Engineer: How does a small protein grip a sheet where exposed aromatic rings lie among lysines, an arginine and acidic side chains? It has to cover greasy surface while accommodating charges of both signs. The target is single-stranded DNA-binding protein from Pseudomonadota, and the binder is a 94-residue minibinder.

Target sequence: MRSTNLFIVRGYTGADAKGFDGGKVAKVSVATNRVWTDRKSGERKEATDWVTITILNEKIAKWAAENVRKGDPVYAECRVAERNYEKDGKTIYTTDIIASVFDRLAPSQAGADED

Starting binder: DDISALAIVEAHALITIGGYRVNATAFLDKKDGDNLMLNARIRDEDGNRVENVQAESDDGKLDSFSYDGKVLSRADLREIAAIAVAEARREAAQ

This is the structural model for those sequences.
């Protein structure tokens, strides 16, 4: 049977990407915005959702840790995986969001020369 | 095979401060205890997420934050960081 596990996010970073294990692993916090109209009040509502992306590809992780800065627009394609561990007799569950694609978008290049 | 768990200690703290509820996560490099990252997700009394704050460090100190100063003071953020990092260091010592 063919399986699909894909999480896609396009948003802005909350801080510089952070490298671990000599830069072999990186973590990047990404914000996305939701906007809707509240049915009861008719008001425009906004909310920000945050996810932390883990980059395990060493080349991409080192690049991100060196180049991705707070407020950068980014795009990622990820897999989502749950893991667990034991602590004080309890099972603790953690969700990893692991990028297979991670790109910095180039917002500062908007309006690039058309000449 | 979980390369991330072998390289990074992840610890969580739930903190109530200044009338806000904070879910703080600290990440500690297993090979370099001075290499840290913090995420703090801040909710008001109604449970609405009102702020996300990040900090990172290469020297073991989390005293520079990516916050906009909307709801918690720098002193409160330092306290949150201290609690979460202490939990991460406790986990790393096991």

Analyst: Every structure and outcome here reflects a computed prediction of the interface rather than a laboratory measurement.

Engineer: Round 1 puts A5M, D29T, S57R and D58N into the starting binder. What happens?

Analyst: The set is predicted to be very harmful. Originally, binder Asp29 lies against target Phe20 and hydrogen-bonds to target Asp21's backbone, while binder Ser57 and Asp58 hold target Lys18 through a backbone hydrogen bond and a salt bridge. The variant has no reliable placement. Removing the acids may matter, but no single substitution can be blamed.

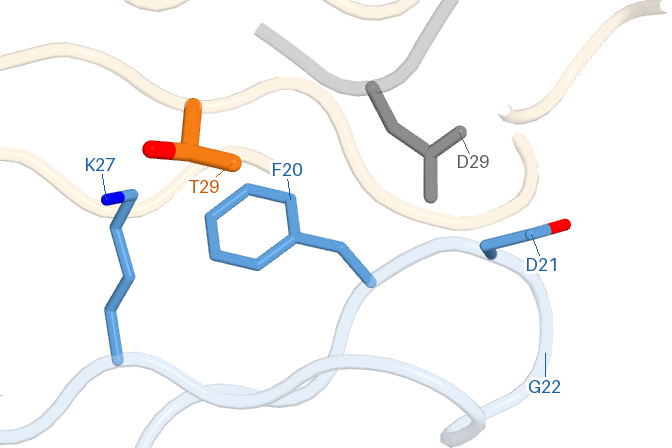
D29T overlaid on the earlier pose, with the old side chain gray, the new one orange, and target Phe20, Asp21 and Lys27 blue. These views use one predicted model apiece and draw its polar contacts as dashes; the text counts only contacts that most of the models share.

Engineer: And round 2, with D2L, K31Q, N35D and E87F?

Analyst: It comes out far behind in the prediction. Binder Asp2, Lys31 and Glu87 originally form salt bridges with target Arg83, Asp21 and Lys87 respectively, and binder Asn35 hydrogen-bonds to target Lys18 and Gly19. Stripping those charge pairs plausibly explains why no dependable pose emerges.

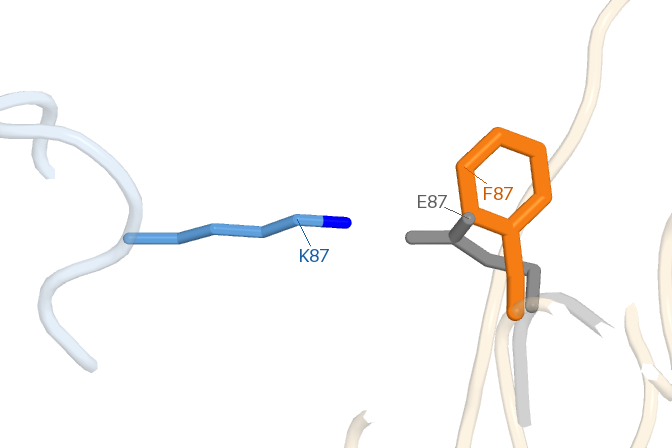
E87F overlaid on the earlier pose, beside target Lys87.

Engineer: What about A5Y and E87L in round 3?

Analyst: They are predicted to impair binding. In the binder's first helix, Tyr5 rests against target Arg83, which alanine only grazes. In its second helix, Leu87 gives up the salt bridge to target Lys87. The added packing apparently fails to cover that loss.

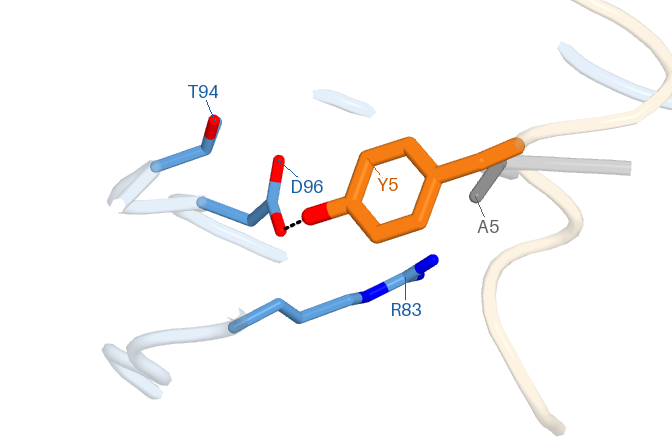
A5Y with target Arg83, Thr94 and Asp96.

Engineer: Round 4 brings L36V and Q54D. How do they fare?

Analyst: They come out ahead in the prediction and join the running best. Binder position 36 only brushes target Lys18 either way. On the binder's fourth strand, Asp54 keeps glutamine's contact with target Gly14 and hydrogen bond to target Ser29, though it no longer packs against that serine. A shorter, charged acceptor may suit the hydroxyl, but neither substitution is tested alone.

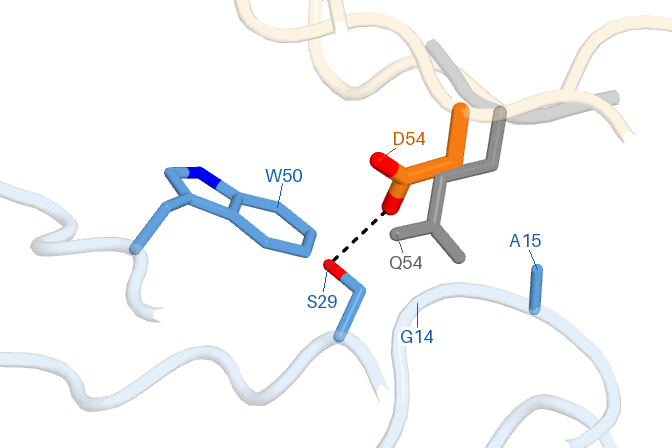
Q54D with target Gly14, Ala15, Ser29 and Trp50.

Engineer: What does E87P do in round 5?

Analyst: It is predicted to impair binding severely. The bridge to target Lys87 disappears, the binder shifts, and its Lys31 and Met37 lose packing against target Asp21 and Phe20. Proline lacks both the charge and a backbone hydrogen-bond donor, so it may also distort the helix.

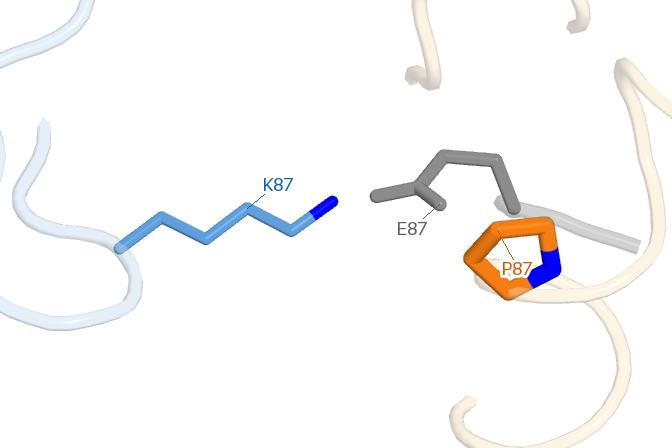
E87P with target Lys87.

Engineer: Round 6 combines I8V, N39L, D58K and D68E. The result?

Analyst: A large predicted setback. Binder Val8 still meets target Phe20 but loses isoleucine's reach to target Lys27. Binder Leu39 cannot make asparagine's hydrogen bond to target Thr52, and binder Lys58 swaps the acid paired with target Lys18 for a like charge. Binder position 68 has no lasting contact either way. Any of the losses could contribute.

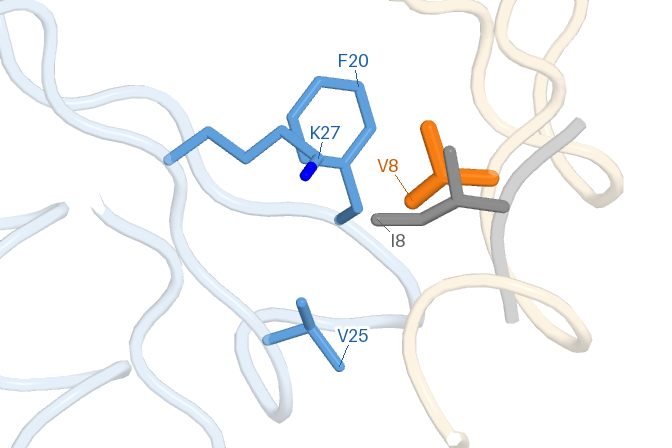
I8V with target Phe20, Val25 and Lys27.

Engineer: How about E10Q, N39H and S57Y in round 7?

Analyst: Together they are predicted to be very harmful. Binder His39 retains the hydrogen bond to target Thr52, and binder Tyr57 the backbone bond to target Lys18. On the first strand, however, binder Glu10 pairs with target Arg83 and hydrogen-bonds to target Tyr85 and Thr94, whereas glutamine merely leans on Thr94. That suggests the acid is useful despite nearby target Asp96, although contacts elsewhere change too.

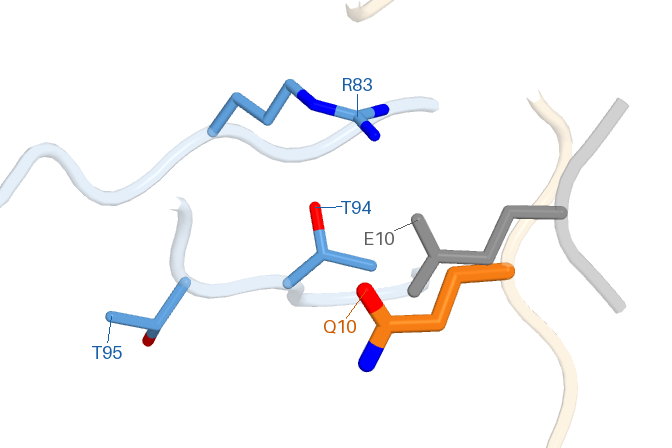
E10Q with target Arg83, Thr94 and Thr95.

Engineer: Round 8 is I8Y with L28D. Where does it land?

Analyst: Far behind the running best in the prediction. Binder Tyr8 keeps target Phe20 and Lys27, adding contact with target Val25 and a hydrogen bond to that lysine, while binder Met37 loses Phe20. Binder position 28 hardly meets the target before or after. The contacts explain little, but replacing a strand leucine with aspartate might destabilize the binder's fold.

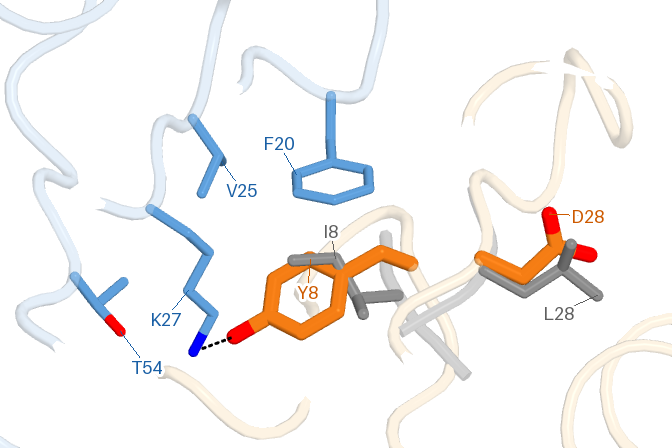
I8Y and L28D with target Phe20, Val25, Lys27 and Thr54.

Engineer: What follows from F27E, E56Q, S57A and E87Y in round 9?

Analyst: They are predicted to impair binding greatly, leaving no trustworthy pose. Binder Phe27 normally covers target Phe20 and Lys27, a job glutamate probably does poorly. The binder also gives up Glu56 and Glu87, which pair with target Lys18 and Lys87, so several causes are possible.

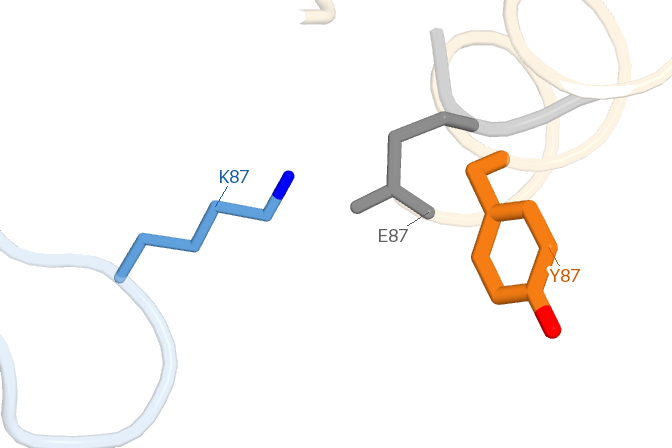
E87Y overlaid on the earlier pose, beside target Lys87.

Engineer: And E87L alone in round 10?

Analyst: It is predicted to be strongly harmful. Leucine loses both the packing and the salt bridge with target Lys87, although binder Glu91 gains packing there. Because leucine suits helices, the missing charge pair is a likelier cause than a damaged backbone.

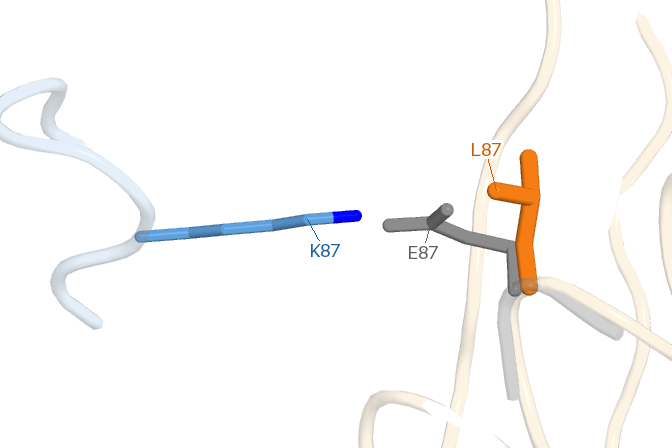
E87L with target Lys87.

Engineer: Round 11 makes D29G. What changes?

Analyst: The design falls far behind in the prediction. On the binder's second strand, glycine scarcely reaches target Phe20 and loses aspartate's hydrogen bond to target Asp21's backbone. The pose moves, and binder Asn35 lets go of target Gly19. Aspartate seems to help position the binder, and glycine's flexibility may also loosen the strand.

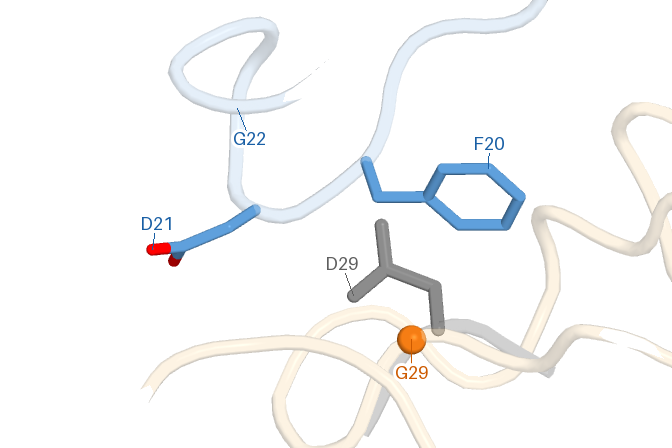
D29G with target Phe20, Asp21 and Gly22.

Engineer: How do R49Y and E87D do in round 12?

Analyst: They are predicted to be harmless, roughly tying the running best, which stays unchanged. Binder Tyr49, in a loop, packs against and hydrogen-bonds to target Trp50, which arginine only skims. Binder Asp87 keeps the charge but loses target Lys87, presumably being too short. A gain and a loss may cancel.

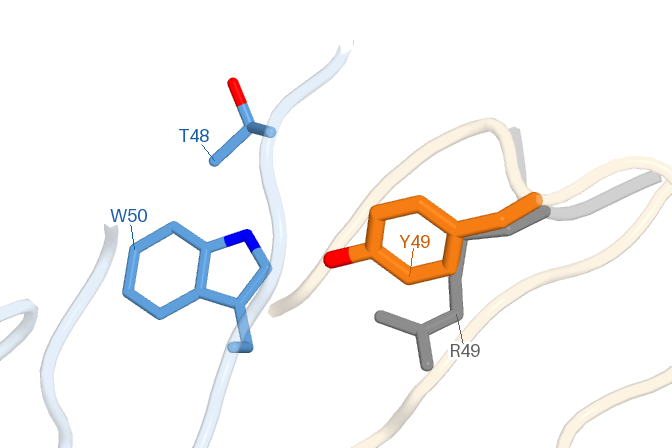
R49Y with target Thr48 and Trp50.

Engineer: What about N52H in round 13?

Analyst: This substitution is predicted to improve binding and is carried forward. At this spot on the binder's fourth strand, both asparagine and histidine lie against target Trp50. The partner is unchanged, but histidine's ring may offer the indole a broader surface.

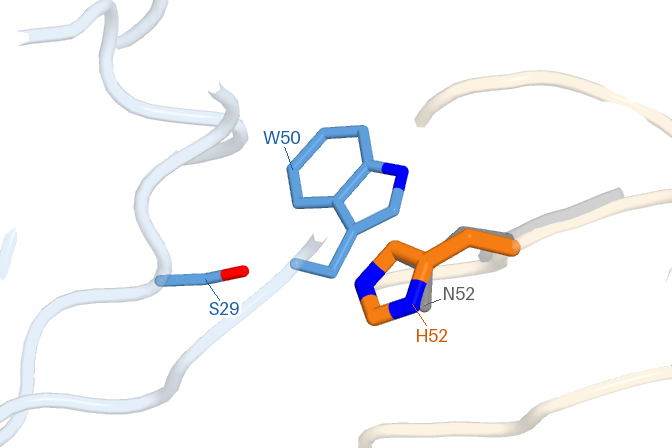
N52H with target Ser29 and Trp50.

Engineer: Round 14 has I3V, A26L and R41S. The outcome?

Analyst: The trio is predicted to be helpful and enters the running best. Binder Ile3 touches target Leu56 and Ile98, whereas valine just grazes target Val25. Binder positions 26 and 41 have no persistent target contact before or after. The contacts do not explain this gain.

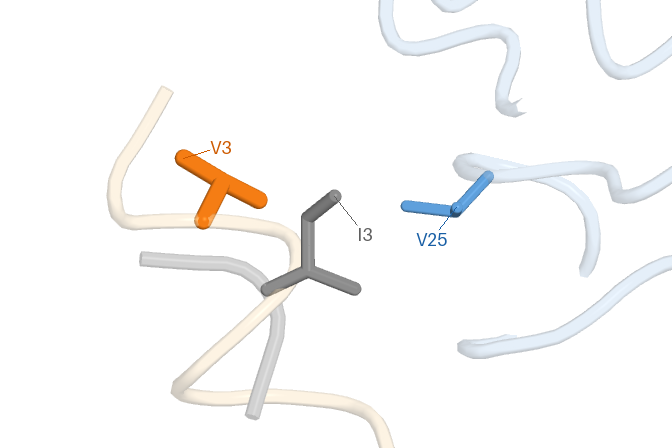
I3V near target Val25, with the old binder overlaid on the new pose.

Engineer: And I8F, V36L, H52T and D54N in round 15?

Analyst: They come out far behind in the prediction. Binder Phe8 retains target Phe20 and Lys27, and binder Leu36 stays marginal. Binder Thr52 packs against and hydrogen-bonds to target Trp50, but loses the bond that His52 now makes to target Ser29. Binder Asn54 keeps that serine but loses target Gly14. Removing the histidine ring or the charge may hurt, though the effects cannot be separated.

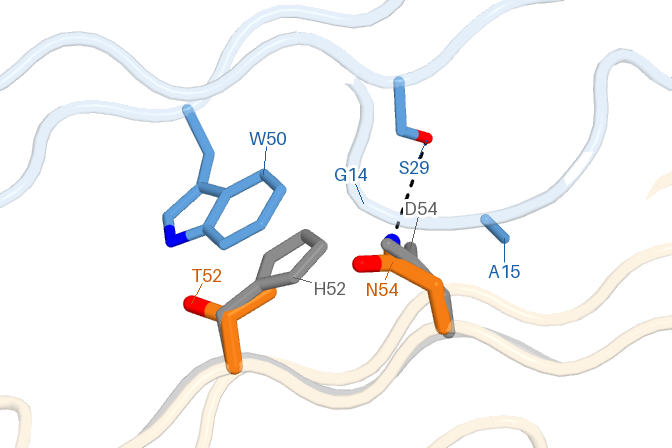
D54N and H52T with target Gly14, Ala15, Ser29 and Trp50.

Engineer: Round 16 introduces S4L, T16E, E56N and I80V. How does it compare?

Analyst: It is predicted to improve binding and becomes the running best. Binder Ser4 barely reaches target Thr54 and Leu56, while leucine settles against both and against target Asp96. Binder Asn56 gives up glutamate's salt bridge to target Lys18 but keeps the packing, and replaces a close like-charge approach to target Asp16 with a hydrogen bond to its backbone. Binder positions 16 and 80 stay off the interface. Fuller packing and less repulsion could both contribute.

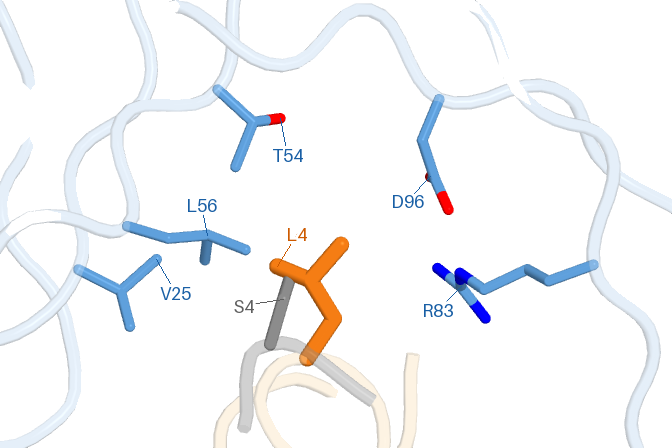
S4L with target Thr54, Leu56 and Asp96.

Engineer: Which design is best overall?

Analyst: The one from round 16, carrying I3V, S4L, T16E, A26L, L36V, R41S, N52H, Q54D, E56N and I80V. It comes out far ahead of the start, with a confidently predicted interface.

Final binder: DDVLALAIVEAHALIEIGGYRVNATLFLDKKDGDNVMLNASIRDEDGNRVEHVDANSDDGKLDSFSYDGKVLSRADLREVAAIAVAEARREAAQ

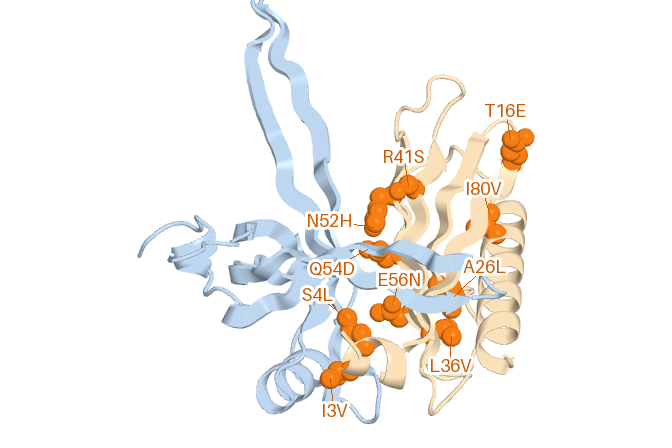
The whole final complex, with the target pale blue, the binder pale orange, and side chains that differ from the start as orange spheres.

Engineer: What does this target want from a binder?

Analyst: The predictions favor a hydrophobic center, with binder Ile8, Phe27 and Met37 covering target Phe20 and Lys27, surrounded by polar partners of suitable length. Single substitutions give the clearest support to binder Asp29 by the target's Asp21 backbone, binder Glu87 opposite target Lys87, and binder His52 against target Trp50.

Grouped substitutions suggest, less firmly, acids at binder positions 10 and 58 for target Arg83 and Lys18, aspartate at binder 54 for target Ser29, and a hydrogen-bonding side chain at binder 39 for target Thr52. They also favor binder Leu4 against target Leu56 and a neutral binder Asn56 beside target Asp16.

The predictions disfavor leucine or proline at binder 87, glycine at binder 29, and removing several salt bridges at once. Isoleucine remains the safest choice at binder 8, since every set that replaces it falls far behind, even when the new side chain touches more of the target.